A binder for this site on the calcineurin-like phosphoesterase domain-containing protein from Bacillota faces a mixed chemical problem. The surface is built largely from loops, in which aromatic rings and methionines lie among histidines and charged side chains, so covering its nonpolar parts also means accommodating their polar neighbours.

Target sequence: MKIFGISDLHLDSKKEKPMDVFGENWIDHDKKIFDSWKESVSEDDIVLLPGDISWAISLKDAHEDLSHIEELPGTKIITKGNHDYWWSSMTKMNNMGFKTIKFVHNNSFARDGIEIFGTRGWMSRDSDEFMNDDEVIYLRELRRLENSVKSSKLDNPSLTIALLHFPPFDCRGRLDDFGEYVSGRNIDICLYGHLHGKDGHKYAREGKFGNTEFICVAADYLNFKVKTIKEV

Starting binder, an 81-residue helical miniprotein: MSERRRKELRKSLKKLKKEAKKLKKEYRAPDALRRLKRIMHDVDYDAFKVRVFGGPDDKDLLREYRELMKELFRSEKKIRQ

Modelled complex:
């Protein structure tokens, strides 16, 4: 069994928010992603999607984008990104009837000794964009990460993975509070996305920090191909 | 970012601010939440453009979009009351 990662699909079935304005590499990006997925992923595999899945503005409108994902092979574990305005209560999302999609928010996913935790995260406090009222959001997201990890169902998991949409690093390239929490809990792997384009991608920090391997899985960073994270 | 794209984004920001102000007067309309979510989505897409295309000279424009988004979240709270 394999575990894959990819984030920032920015699906847009209504064709209202085209991504190719950001570069020619985004032309047919959904097709590129889906083709890679069908080629690489088997039905028994897990695909981790740390946020920014769809531009849809409501859960009803997201149904088409989520259905395209549902039809793809594997079990999909989705956490919220900052552009997922379709994201609703866990009850409403779970009641959509998808069989292969699992949403993570204040909870966790466990299968075959593997545990998946996650939250959206937030921008680091030293970001130029960070404003006074972002502190409330930042602390709430740290609480949500803690809730997710504490919801653990396994006493001795063989593999643990944390999903964060925002990079868990400050502007100096050091772990921020999210990264420190993940590493301090000895979580094996942390996936993140959010970074786009040449300028954004230069801030992608990867590799081991403490005992945790950090990997950027933003779709354009991956050239719109699902990334093998682990083979178990 | 080009001066033309900057001008277009500032014009869009003005339009979105006007739409948000109009919605504040119509919180009880049956479609208020749907209209709000549309404005939020447009503000967010425009902020995304500023973040991707912009540089140091565009920090104030990004801040204005983020402030408008904060206003829209406050409006959402009032609509849901």

All structures and effects on binding described here are computed estimates, presumably reasonable, and none has been measured. Each step makes one mutation in the reference, the best design so far, and the mutation is carried forward only if it improves predicted binding.

## Step 1: D44H

Set against the reference, the D44H variant is predicted to bind less well. Binder Asp44, on helix 2, lies against target His83 and Tyr85 and hydrogen bonds to His83. Histidine keeps these contacts and adds target Trp55 and a hydrogen bond to the His83 backbone, while binder Arg38 loses its salt bridge to target Glu16. The added contacts bring no net benefit, which suggests that a small or acidic side chain suits this position. Asp44 stays.

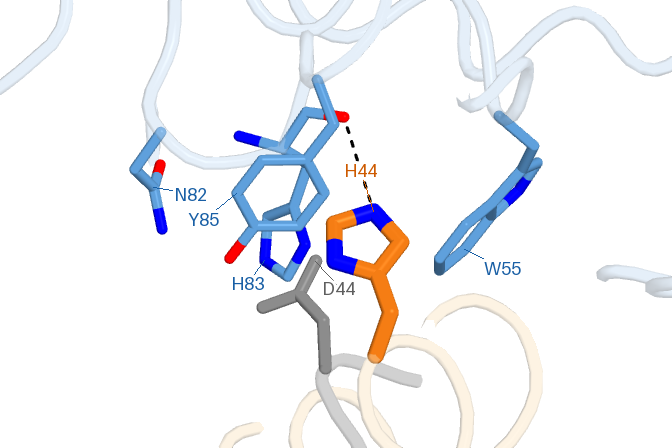
D44H beside target Trp55, Asn82, His83 and Tyr85, with the old side chain in gray, the new one in orange and target residues in blue. Only one of the repeated predictions is pictured each time, with dashes for its possible hydrogen bonds; the text goes by what most predictions agree on, which may be fewer bonds.

## Step 2: F48E

The modelled interaction of the F48E variant keeps about the strength of the reference. Binder Phe48, on helix 2, touches target His10, Met19, Phe22, Trp55, His83 and His196, whereas glutamate reaches only Phe22. Elsewhere, binder Lys37 and Asp44 gain hydrogen bonds to target Tyr85, binder Arg38 meets target Ile57, and binder Lys70 loses its salt bridge to target Asp133. The gains may offset the losses, or the ring may contribute less than its surroundings suggest. The mutation is not kept.

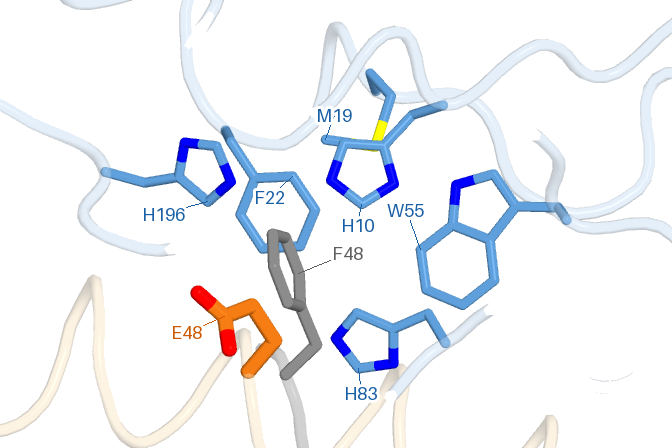
F48E with target His10, Met19, Phe22, Trp55, His83 and His196.

## Step 3: D44K

The D44K variant is expected to bind the target worse than the reference. Lysine lies along target Trp55, His83 and Tyr85 and hydrogen bonds to the His83 backbone, replacing the bond that aspartate makes to that residue. Binder Lys70 also loses its packing against target Asp133. Lysine and histidine both add bulk and remove a negative charge, and either change could account for their shared result. Aspartate is retained.

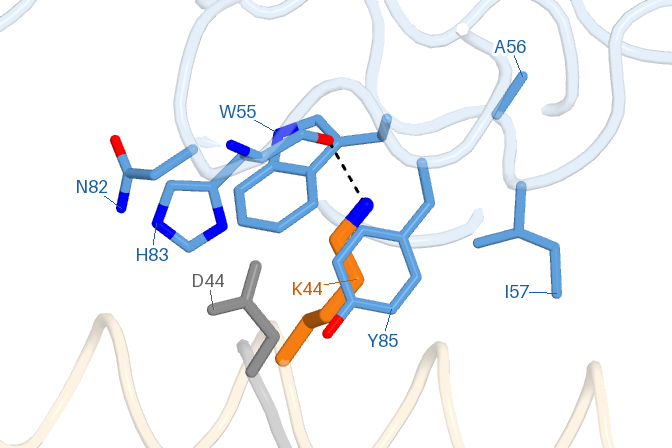
D44K with target Trp55, Ala56, Ile57, Asn82, His83 and Tyr85.

## Step 4: Y45E

Compared with the reference, the Y45E variant has far inferior predicted binding. Binder Tyr45, on helix 2, rests against target Lys17, Phe22 and Trp55 and hydrogen bonds to the backbone of target Pro18. With glutamate, the binder cannot be placed reliably on the target, so no new contacts can be described. A plausible cause is that a carboxylate, which is costly to remove from water, substitutes poorly for a ring among aromatic neighbours. Tyr45 stays.

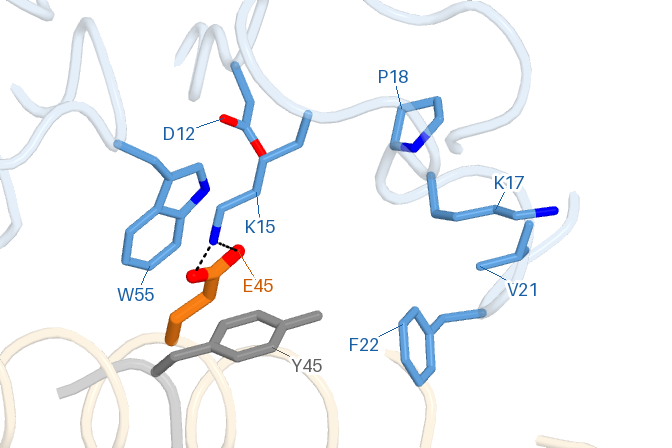
Y45E with target Asp12, Lys15, Lys17, Pro18, Val21, Phe22 and Trp55.

## Step 5: K70M

The computed interaction of the K70M variant gains strength over the reference. Binder Lys70, on helix 3, forms a salt bridge with target Asp133. Methionine gives up that pairing and lies against both Asp133 and Asp134. Binder Phe73 now meets target Ile137, binder Arg38 meets target Ile57, and binder Asp44 hydrogen bonds to target Tyr85. Exposed salt bridges often contribute little because water competes for both charges, and the gain may reflect this wider adjustment more than the methionine itself. K70M joins the reference.

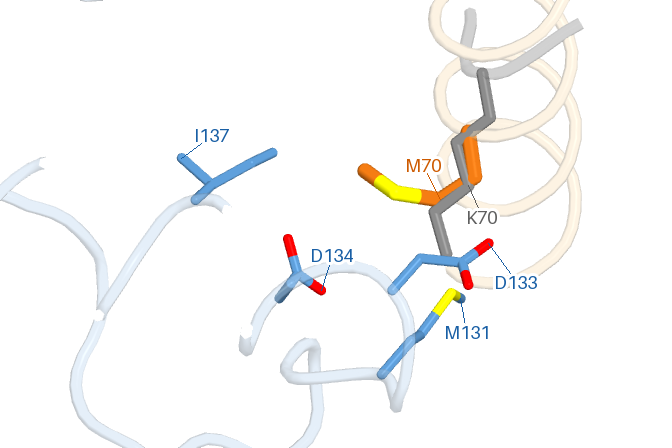
K70M with target Met131, Asp133, Asp134 and Ile137.

## Step 6: Y45F

The Y45F variant is predicted to bind about as well as the new reference. Removing the hydroxyl removes the hydrogen bond to the backbone of target Pro18, but the ring still sits against target Lys17, Phe22 and Trp55. Together with the glutamate result, this points to the ring as the useful part of binder Tyr45. The reference is unchanged.

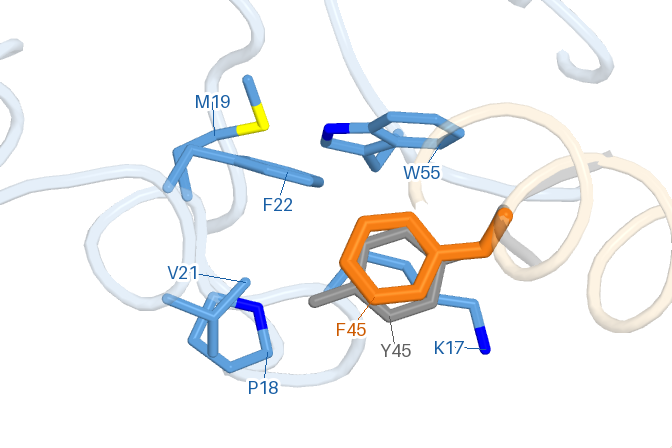
Y45F with target Lys17, Pro18, Met19, Val21, Phe22 and Trp55.

## Step 7: S75L

Set against the reference, the S75L variant is indistinguishable in predicted binding. Neither serine nor leucine at this position on binder helix 3 makes a lasting contact with the target. Leucine generally favors helices more than serine does, but no benefit appears here, and Ser75 remains.

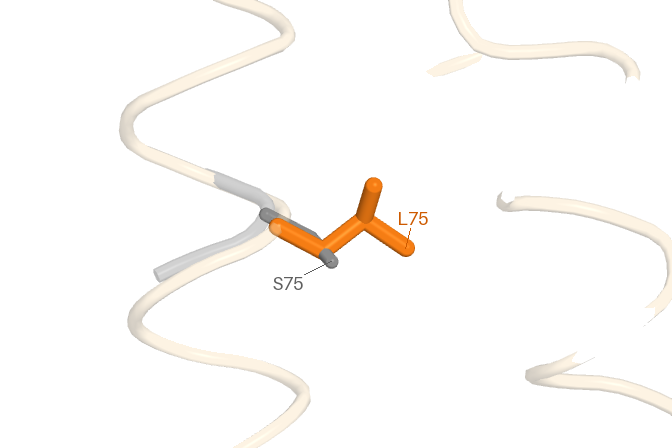
S75L on the binder, with no target residue near enough to be drawn.

## Step 8: H41S

The modelled interaction of the H41S variant is stronger than that of the reference. Binder His41, on helix 2, contacts target Lys17, Trp55, Ile57 and Tyr85 and hydrogen bonds to the Trp55 backbone. Serine keeps the Tyr85 contact and hydrogen bonds to Lys17 instead.

The surroundings shift as well. Binder Lys37 settles against target Tyr85, and binder Tyr45 against target Pro18. Target His83 loses its hydrogen bond with binder Asp44 and its contact with binder Phe48, and binder Arg66 loses a salt bridge to target Glu129. One interpretation is that a small polar residue lets helix 2 sit more comfortably than the imidazole ring does. H41S is carried forward alongside K70M.

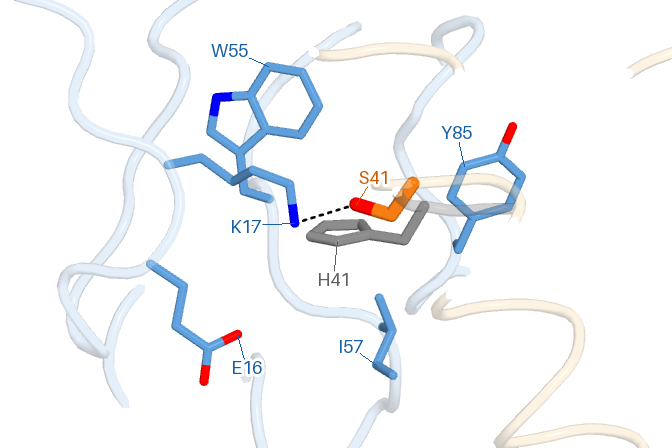
H41S with target Glu16, Lys17, Trp55, Ile57 and Tyr85.

## Step 9: D42F

The D42F variant is expected to bind much as the reference does. Binder Asp42, on helix 2, forms a salt bridge with target Lys17. Phenylalanine leans on the same lysine, and binder Asp44 gains a contact with target Trp55. Lysine offers a hydrocarbon chain as well as a charge, so nonpolar contact may replace the ion pair, or the pair may simply matter little. Asp42 is retained.

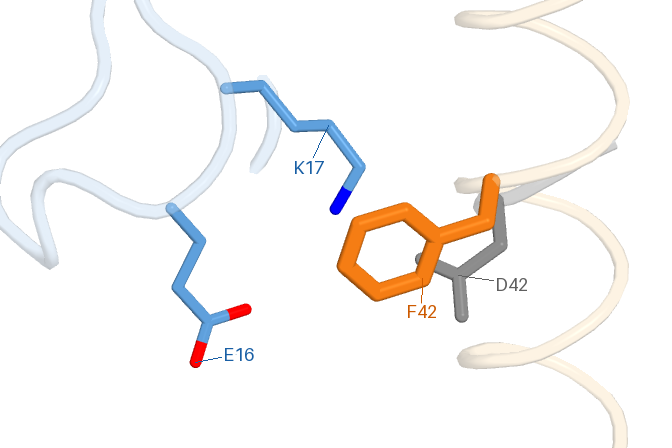
D42F with target Glu16 and Lys17.

## Step 10: F48T

Compared with the reference, the F48T variant shows no clear difference in computed binding. Binder Phe48 now contacts target His10, Met19, Phe22 and His196, and threonine keeps only Phe22. Binder Arg51 gains packing against target Glu129. Since both glutamate and threonine are tolerated, the reach of the ring toward the target histidines appears dispensable. The mutation is not adopted.

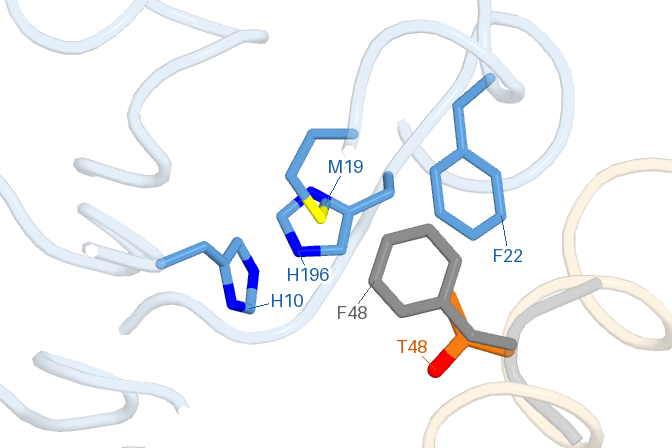
F48T with target His10, Met19, Phe22 and His196.

## Step 11: M70K

The predicted interaction of the M70K variant, which restores the starting lysine, holds the strength of the reference. Binder Met70 lies against target Met131, Asp133 and Asp134. Lysine keeps Met131 and Asp133 without recovering its earlier salt bridge, and binder Arg66 loses contact with target Met123. The advantage of methionine in step 5 is therefore not evident once binder Ser41 is present, suggesting that it depends on the rest of the interface. Met70 stays.

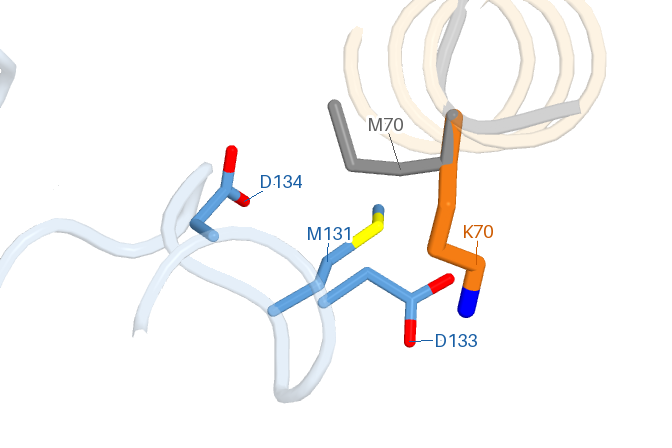
M70K with target Met131, Asp133 and Asp134.

## Step 12: R38A

The R38A variant is predicted to bind the target about as well as the reference. Binder Arg38, on helix 2, pairs with target Glu16 and rests on target Ile57. Alanine loses the salt bridge and only grazes Ile57. The arginine contacts may do little more than repay the cost of holding a long, flexible side chain in place. Arg38 remains.

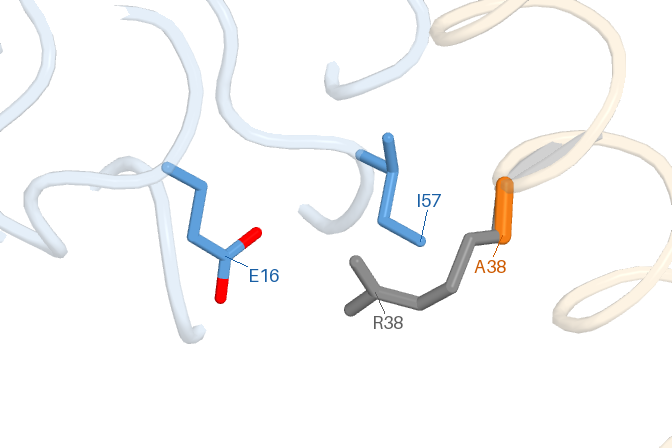
R38A with target Glu16 and Ile57.

## Step 13: K49N

Set beside the reference, the K49N variant has similar modelled binding. Lysine and asparagine at this position on binder helix 2 both touch target Phe22. The contact appears to need neither the length nor the positive charge of lysine, and the reference is unchanged.

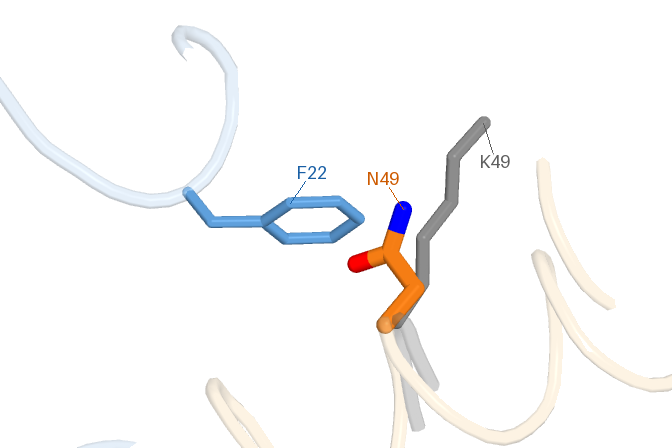
K49N with target Phe22.

## Step 14: D42A

The computed interaction of the D42A variant stays level with the reference. Alanine gives up the salt bridge to target Lys17 and scarcely reaches that residue, and the bridge from binder Arg38 to target Glu16 also disappears. Alanine offers little packing in exchange, which favors the view that the ion pair made by binder Asp42 contributes little. The mutation is not kept.

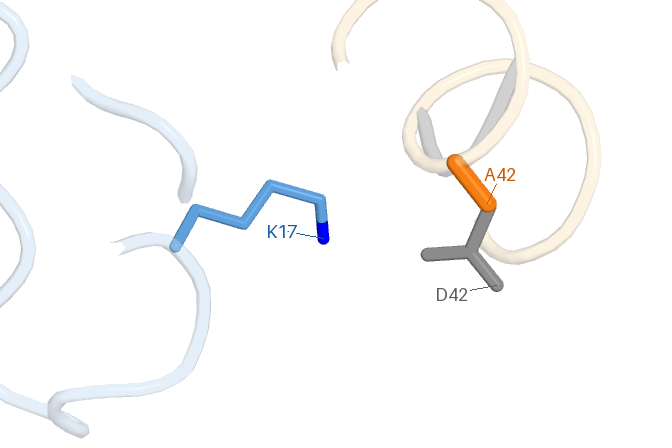
D42A with target Lys17.

## Step 15: R51L

The R51L variant is expected to bind with about the same strength as the reference. Binder Arg51, near the end of helix 2, forms a salt bridge with target Glu129, whereas leucine makes no persistent target contact. This ion pair also seems dispensable, at least when the replacement is well suited to a helix. Arg51 stays.

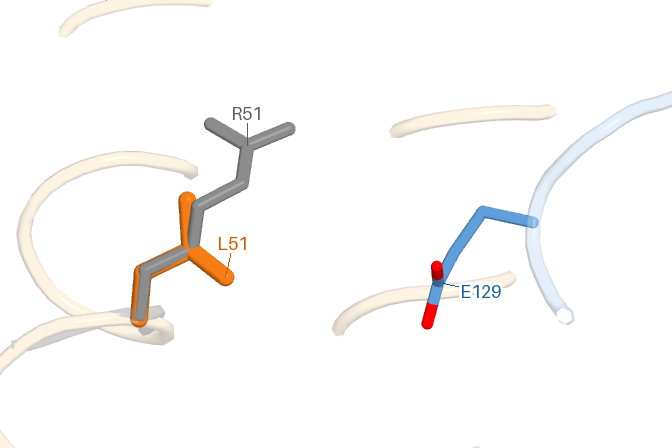
R51L with target Glu129.

## Step 16: Y45H

Compared with the reference, the Y45H variant is indistinguishable in predicted binding. Histidine loses the packing of tyrosine against target Pro18 but keeps the hydrogen bond to its backbone, along with contacts to target Lys17, Phe22 and Trp55. Binder Asp44 also comes to touch Trp55. Tolerance of this smaller, more polar ring supports the inference that binder position 45 needs a flat aromatic side chain. Tyrosine is retained.

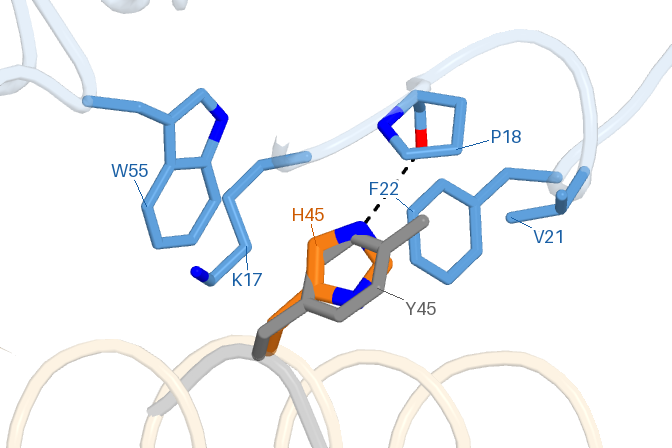
Y45H with target Lys17, Pro18, Val21, Phe22 and Trp55.

## Step 17: F73L

The modelled interaction of the F73L variant keeps the strength of the reference. Binder Phe73, on helix 3, sits against target Trp122 and Ile137, while leucine only brushes Ile137. Although the phenyl ring is chemically well matched to this nonpolar patch, covering it appears to add little. Phe73 remains.

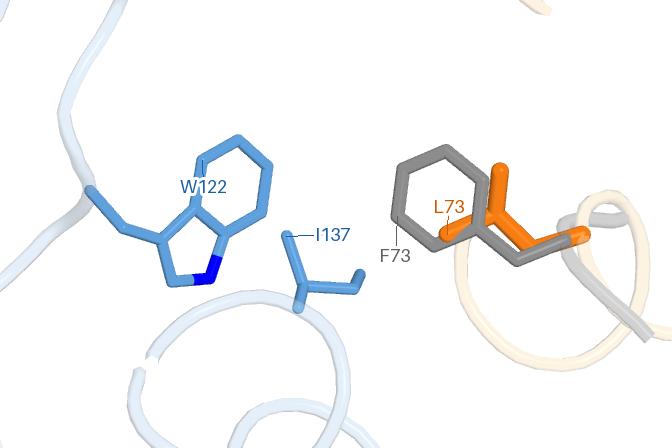
F73L with target Trp122 and Ile137.

## Step 18: R51P

The R51P variant is predicted to bind worse than the reference. Proline loses the salt bridge to target Glu129 and makes only marginal contact with target Asp199, and binder Phe53 no longer rests on target Phe22. Leucine loses the same bridge without penalty, so the backbone is the likelier cause. Proline lacks the amide hydrogen used in helical hydrogen bonding and may distort the end of helix 2. The mutation is discarded.

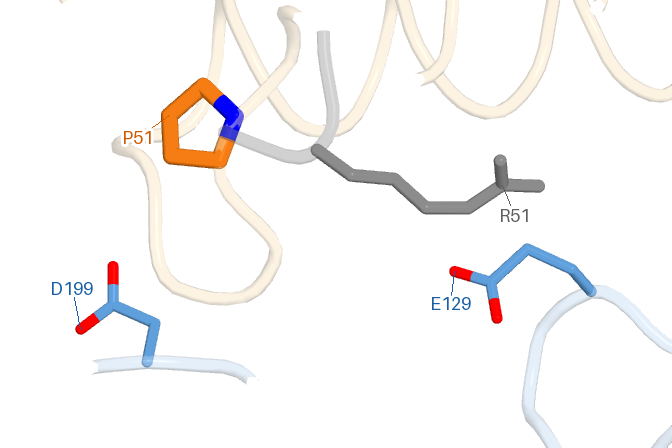
R51P with target Glu129 and Asp199.

## The resulting design

The best design carries H41S and K70M. Its predicted binding is far better than that of the starting binder, and its interface is modelled with confidence.

Final sequence: MSERRRKELRKSLKKLKKEAKKLKKEYRAPDALRRLKRIMSDVDYDAFKVRVFGGPDDKDLLREYRELMMELFRSEKKIRQ

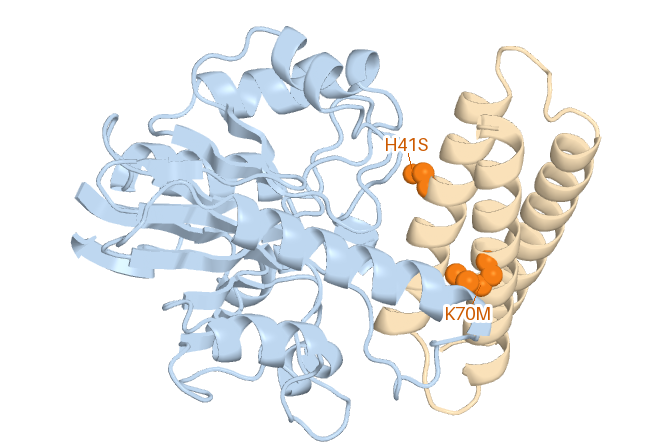
The final complex, with the target in pale blue, the binder in pale orange and the side chains changed by H41S and K70M as orange spheres.

The predictions favor a binder that lays helix 2 across target Lys17, Phe22, Trp55 and Tyr85. The clearest preference is for an aromatic ring at binder position 45, where tyrosine, phenylalanine and histidine all serve. Nearby, binder position 44 favors aspartate over histidine or lysine, and position 41 favors the small, polar serine over histidine. On helix 3, methionine at position 70 suits the target surface around Met131, Asp133 and Asp134, although lysine does about as well once Ser41 is present.

Binder positions 38, 42, 48, 49, 51, 73 and 75 each tolerate substitution, in several cases despite losing a salt bridge or aromatic contacts, but these changes are untested in combination. Other contacts, including those of binder Val52 and Phe53 with target Phe22 and of binder Arg66 with target Glu129 and Asp134, are not probed by direct mutation. The predictions argue against glutamate in place of the ring at binder position 45, larger and more basic residues at position 44, and proline at position 51.